# Editing a minibinder against a bacterial isochorismatase-like protein

The surface in question is a stretch of loops and an adjoining strand on a bacterial isochorismatase-like domain-containing protein. It presents backbone groups, hydrophobic side chains and glutamates, and a 93-residue minibinder covers it with its second and third helices.

Target sequence: MKKALIVIDVQNDYFEGGKYPLHKPQEALHQINRLEAYFKKIQQPIIYVQHINLMKGASFFEVNTSGVELHHDLNIGSKAIIIEKQYPNSFFKTNLLEILKNHAIEALVITGMMTHMCIDSTTRAAKEHGFNNLLIHDATATRDLVSADGKKVLATDVQTAYLWALMNFSQILSTNEFLENE

Starting binder: GNPALLASVAELRARVQRLNAEMLASPAFQTKDKNPRRVLRYRFRKAERALDLAADGRLSPEEQERQFRIAQQAFADMQELNVLVQEAYRRSQ

The predicted pose of the binder on its target:
């Protein structure tokens, strides 16, 4: 089965010192680095998705800032594919589908940020397009959210709830489970 | 700090900057396909960041040397990217 690694929105603003830091984003990045090494070894595609907010003064991922750049500890290789997007769904108004078809990709190994937003929307869209999804849960990250009535939902609870829902659209694996099955 | 390391950093920085400029000026990097320029940006930024850290006297000598090796690898990756993109361009002509 031909697979592509998809690394979604692993960008500086989600990390310490950025405008929108997540819960333990470095732990997800560590797992992504392991997956990067594996996909380079097996010579299968690695696609990086960069979210860019084109509005001047955007709260995060503002164009032409250090915050919008892909994280400096990503191991972006010479054969990497980099896609820019403006919406949570990585397929929407991008060439992602064309790239996947041109590489005859059958399965998406989905990683990155945020679990409840870009990961959620991209995973659902990929299932609709007919891809076999493998969501690597410890290579994703999210943050504390606040409900409409002001109640805080902890990042760990957000992660659990969204992964439970996403089981309907993807296999859910840890990095170790994925690498052991390969 | 370490004069030999600082001299090596300066030499590698000049090579990184020269290669980056040559690649961006090349027709192979000026096509409608934006991906080569995007990848080059990140390899170049990796090299430049590592060179800055290798020259940072506030870091231990061991960390400065590690950062220099990271810069060397990033430079080699720029060279590999150039080979791949130039070959793809030649095939498209």

Binder helix 2 lies across the target's loop residues from E69 to A80 and the strand from I81 to E84, while helix 3 meets target S78 and K79. All structures and binding outcomes here are computed, not measured. Every edit is to the binder, and each mutant is built on and compared with the best design so far.

## 1. S26A

S26 sits in a binder loop and has no lasting contact with the target. With alanine there, predicted affinity is essentially unchanged, so the starting design stays. A26 makes no contact either, which probably explains why the hydroxyl is not missed.

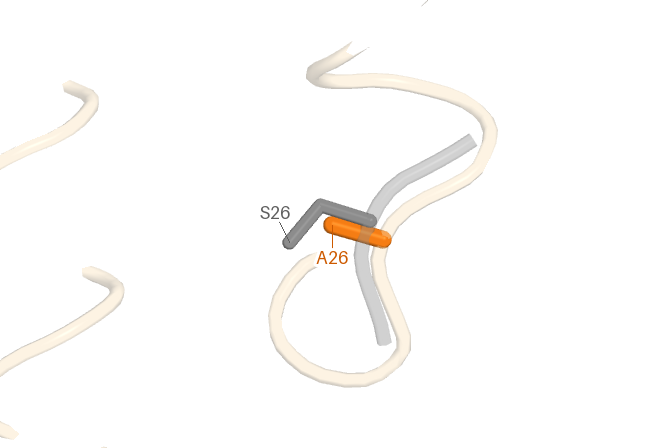
S26A, with no target residue near enough to draw; close-ups show the old side chain in gray, the new one in orange and target residues in blue. The close-ups each come from a single predicted structure, whose polar contacts are dashed; the text goes by what most predictions agree on, which may be fewer bonds.

## 2. N35L + R49Y

On helix 2, N35 hydrogen-bonds to the backbone of target A80 and I82, while R49 hydrogen-bonds to and rests against target H72. Predicted affinity falls sharply, and both edits are dropped. The mutant cannot be placed reliably on the target. Leucine cannot reproduce asparagine's side-chain hydrogen bonds, but either edit could be responsible.

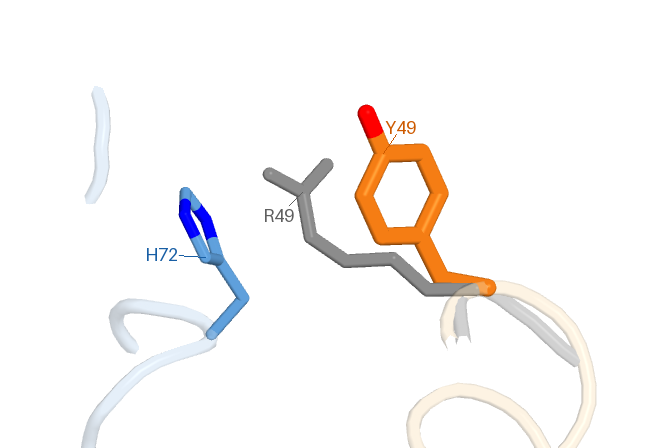
R49Y beside target H72, with the mutant overlaid on the earlier design's pose.

## 3. E62R

E62, on helix 3, does not engage the target. Reversing its charge has a neutral predicted effect and is not kept. The arginine also finds no partner, so charge seems to matter little here.

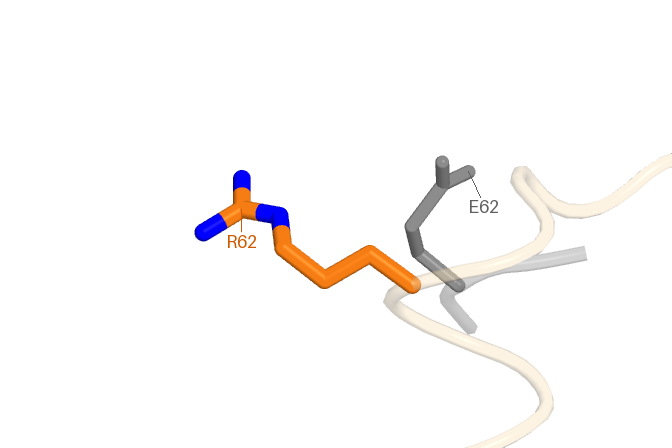
E62R, with no target residue in range.

## 4. R38G + L81F

R38 on helix 2 hydrogen-bonds to the backbone of target I82, packs against I82 and E84, and forms a salt bridge with E84. L81 on helix 3 touches target S78. The predicted effect is strongly negative, and the pair is discarded.

G38 only grazes I82, while F81 still meets S78. Binder V39 loses target S78 and A80, and binder Y42 trades its hydrogen bond to target Q50 for one to the L74 backbone. Losing arginine's contacts is a plausible cause, and glycine can loosen a helix, but L81F may contribute too.

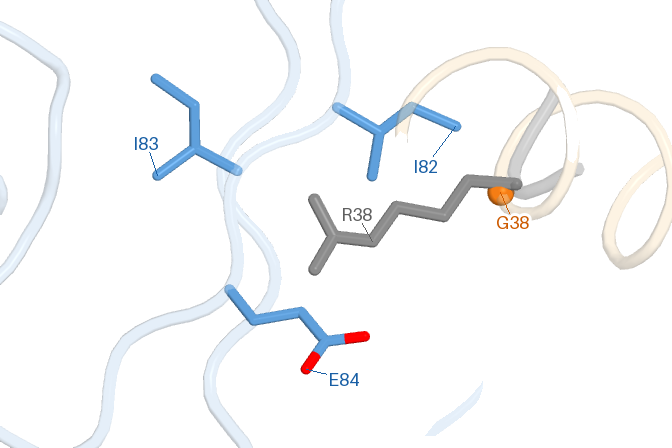
R38G next to target I82, I83 and E84.

## 5. K46N

K46 on helix 2 only brushes the target loop from H72 to N75. Predicted affinity drops steeply with asparagine, so lysine stays. No dependable bound arrangement emerges, and such light contacts do not explain so large a loss. Lysine's reach, charge or greater helix preference may matter.

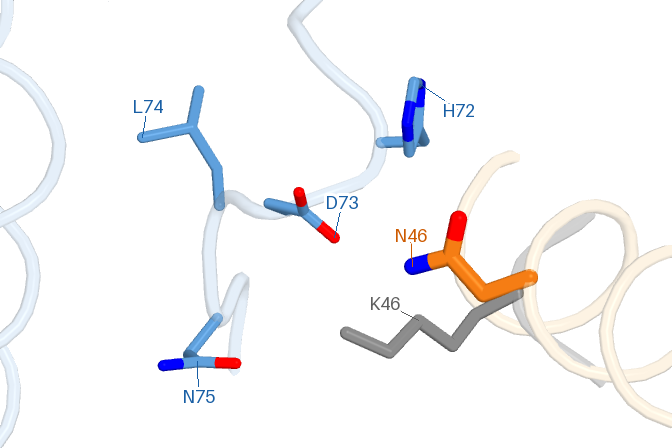
K46N near target H72, D73, L74 and N75, superimposed on the earlier design's pose.

## 6. Y42R + E80W

Y42 on helix 2 packs against target E69, L70, I76 and I82, and hydrogen-bonds to Q50, E69 and the L70 backbone. E80 on helix 3 leans on target S78. Together the edits have a large negative predicted effect, and neither is retained. The mutant's position on the target is uncertain. Arginine may suit the ring's hydrophobic neighbors poorly, or tryptophan may be too bulky beside S78.

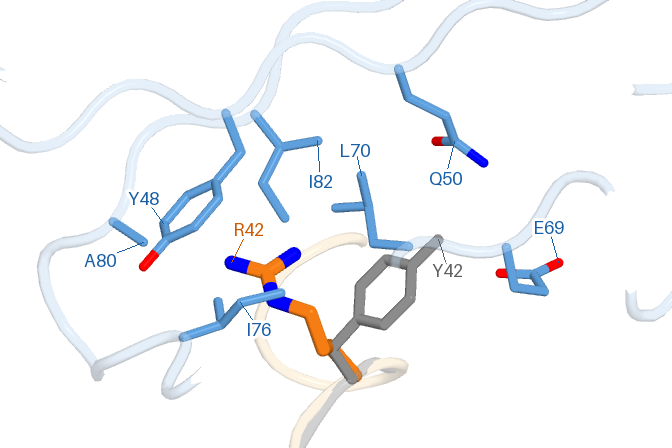
Y42R, overlaid on the earlier design's pose, among target Y48, Q50, E69, L70, I76, A80 and I82.

## 7. S26A + Y42F

The contact-free loop residue S26 again becomes alanine. Y42, which packs on target E69, L70, I76 and I82, loses the hydroxyl behind its hydrogen bonds. Predicted affinity rises, and this mutant becomes the best design so far.

F42 packs against target L70, H72, L74 and I76, while A26 remains out of contact. Binder R43 picks up a hydrogen bond and packing with target S78, and binder V39 lets go of S78, A80 and I82. Since S26A alone was neutral, Y42F is the likely source of the gain. A nonpolar ring may settle into this largely hydrophobic patch more easily without a hydroxyl to satisfy.

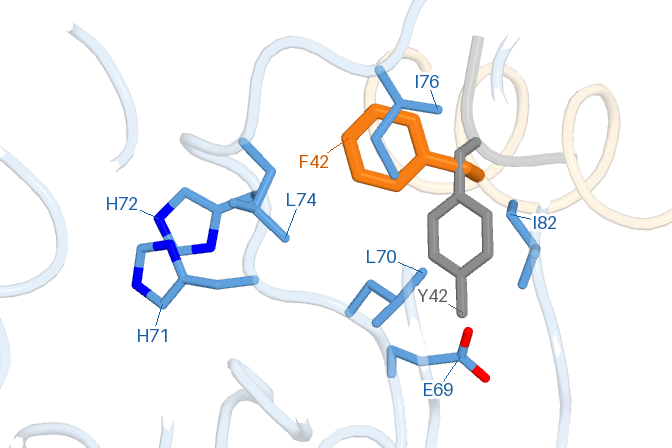
Y42F among target E69, L70, H71, H72, L74, I76 and I82.

## 8. K34P

K34 lies on helix 2, just before N35, with no persistent target contact. The predicted effect of proline is positive, and the edit is carried forward. P34 does not engage the target itself, but binder N35 now packs against target I81. Proline restricts the backbone, so it may help position its neighbor against the strand.

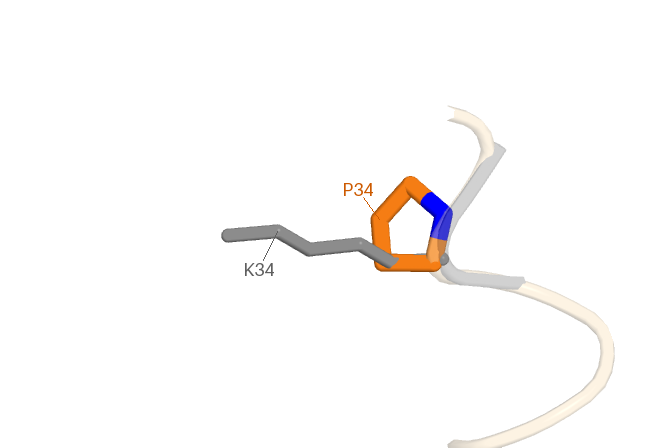
K34P, with no target residue close enough to show.

## 9. D52S

D52 is farther along helix 2 and holds no contact with the target. Predicted affinity stays level with serine, and the edit is left behind. S52 is equally uninvolved, suggesting that the interface does not depend on this charge.

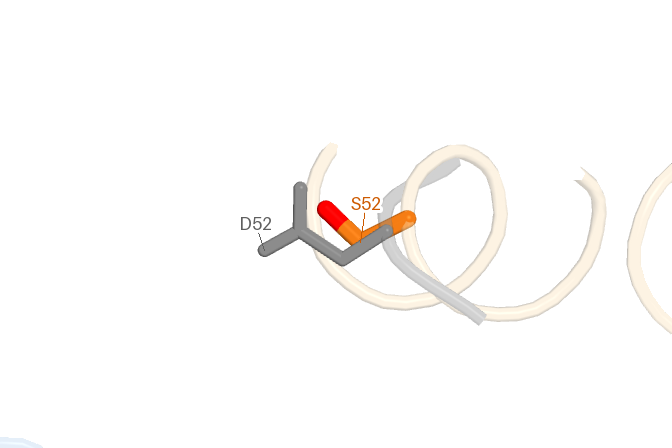
D52S, with no target residue nearby to draw.

## 10. R38I

This time R38 changes alone, from its place against target I82 and E84, where it makes a backbone hydrogen bond and a salt bridge. Predicted affinity falls a long way, so arginine remains.

I38 still packs on I82 but makes neither polar interaction. Binder N35 also loses its packing on target I81 and its hydrogen bond to the I82 backbone. Hydrophobic contact alone appears insufficient to secure this end of the interface.

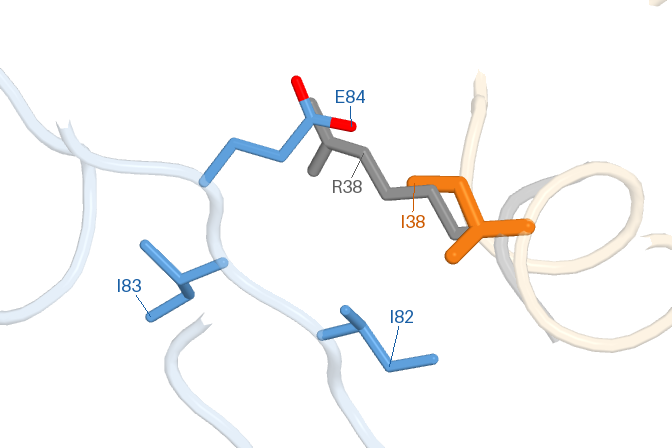
R38I alongside target I82, I83 and E84.

## 11. R45Y

R45 on helix 2 packs against target E69 and forms a salt bridge with it. Tyrosine gives no appreciable change in predicted affinity and is not adopted. Y45 keeps the packing and hydrogen-bonds to target N12, which may offset the lost charge pair.

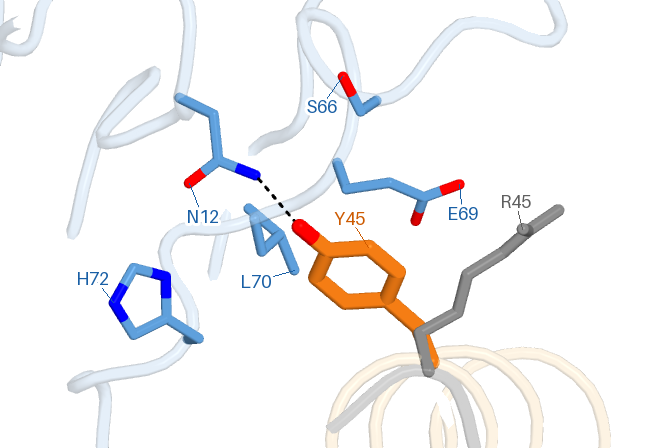
R45Y with target N12, S66, E69, L70 and H72.

## 12. R43L

R43 on helix 2 hydrogen-bonds to the target's I76 backbone and to S78, and also packs against S78. With leucine, predicted affinity rises, making this the best design so far.

L43 itself scarcely reaches I76, and the new contacts appear elsewhere. Binder V39 regains target I82, binder K46 hydrogen-bonds to the target's L74 backbone, and binder E80 packs on target S78. A shorter, helix-friendly side chain may let its neighbors seat better, outweighing the lost hydrogen bonds.

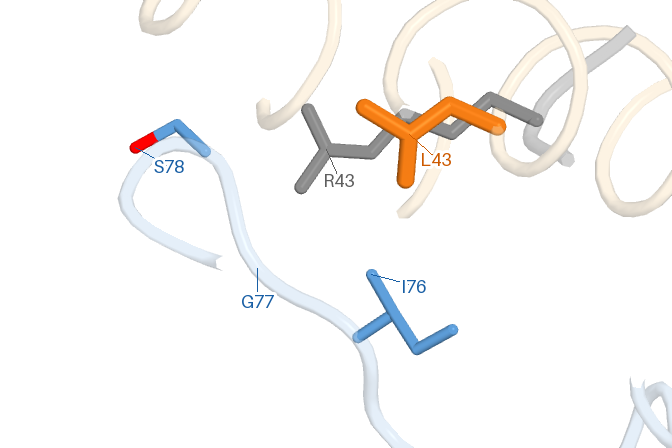
R43L near target I76, G77 and S78.

## 13. R45K

R45 still has its packing and salt bridge with target E69. The predicted effect of lysine is neutral, so arginine stays. K45 preserves the salt bridge without the packing. Taken with R45Y, this suggests that the position accepts different ways of meeting E69.

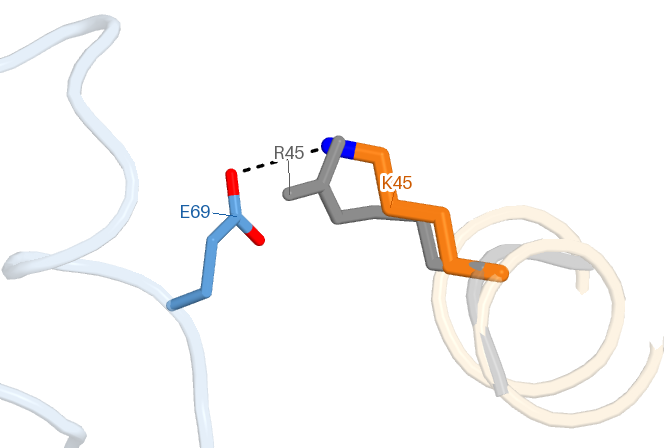
R45K facing target E69.

## 14. R38E

R38, which bonds to the target's I82 backbone and pairs with E84, has its charge reversed. Predicted affinity falls, and the edit is rejected.

E38 packs on I82 but puts a negative charge close to E84. Like isoleucine, it lacks both of arginine's polar interactions, the likely common cause of the losses. The contacts do not explain why isoleucine's predicted penalty was larger.

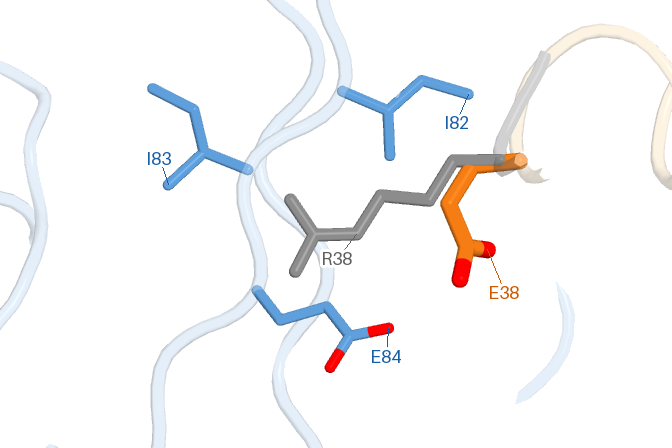
R38E beside target I82, I83 and E84.

## 15. N35M + R49Y

N35 hydrogen-bonds to the backbone of target A80 and I82, and R49 both hydrogen-bonds to and packs on target H72. The predicted effect is heavily negative, so both original residues stay.

M35 packs against I81 and I82 and Y49 against H72, but their hydrogen bonds are gone. Binder L84 also loses target S78. Packing seems a poor substitute at one or both sites. Because mutant 2 also contained R49Y, the two positions cannot be judged separately.

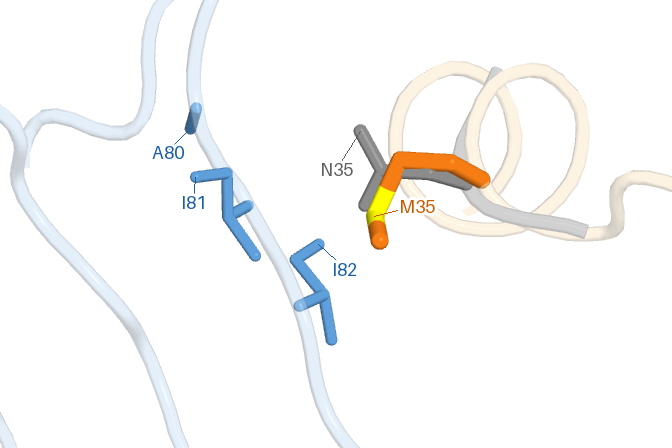
N35M against target A80, I81 and I82.

## 16. V39N

V39 on helix 2 packs against target A80 and I82. Asparagine brings a large fall in predicted affinity and is not kept. N39 hydrogen-bonds to the backbone of target G77, S78 and A80 and packs on S78. These bonds probably fail to repay the loss of hydrophobic packing and the cost of stripping water from an amide.

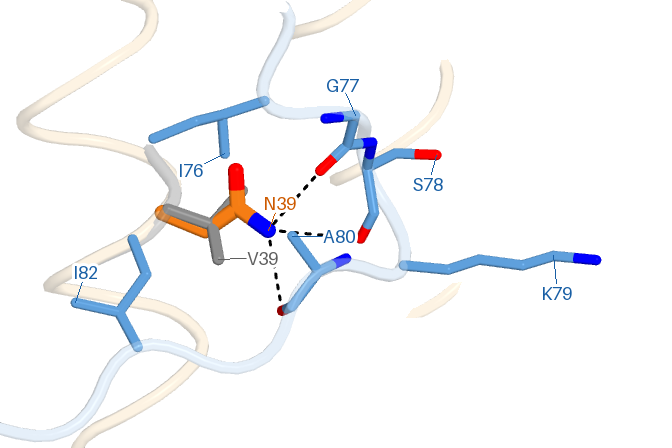
V39N among target I76, G77, S78, K79, A80 and I82.

## What the predictions favor

The best design overall is mutant 12, carrying S26A + K34P + Y42F + R43L. Its predicted affinity is far above that of the starting design, and its interface is modelled with confidence.

Final binder: GNPALLASVAELRARVQRLNAEMLAAPAFQTKDPNPRRVLRFLFRKAERALDLAADGRLSPEEQERQFRIAQQAFADMQELNVLVQEAYRRSQ

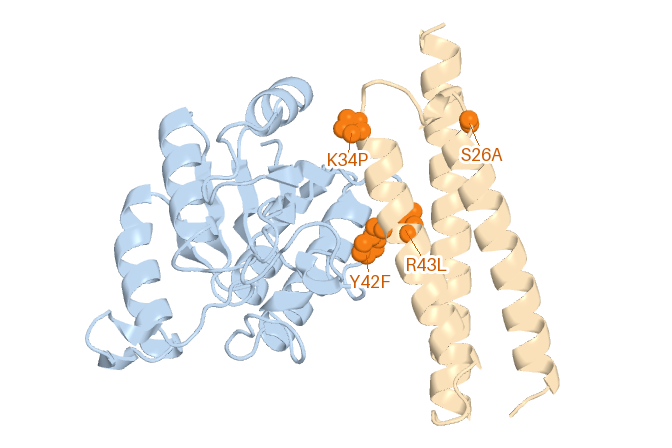
The final complex, with the target in pale blue, the binder in pale orange and side chains that differ from the start as orange spheres.

Binder helix 2 carries most of the interface. At the target's strand, the predictions favor arginine at 38 to reach the I82 backbone and E84, and a small hydrophobic residue at 39 against A80 and I82. Over the loop, they favor phenylalanine at 42 against target L70, H72, L74 and I76, and lysine at 46, which ends up bonded to the H72 and L74 backbone. Proline at 34 and leucine at 43 appear to help indirectly.

Binder N35 and R49 are worth keeping as hydrogen-bonding partners for the target's strand and H72, although they were only changed together. Binder R41 and R45 form salt bridges with target E69, and 45 also tolerates lysine or tyrosine. On helix 3, binder E80, L81 and L84 cover target S78, with L84 also reaching K79.

The predictions argue against a hydrophobic or acidic replacement at 38, asparagine at 39 or 46, and giving up the hydrogen bonds at 35 and 49 together. They give no reason to add hydrogen bonds at the expense of hydrophobic fit.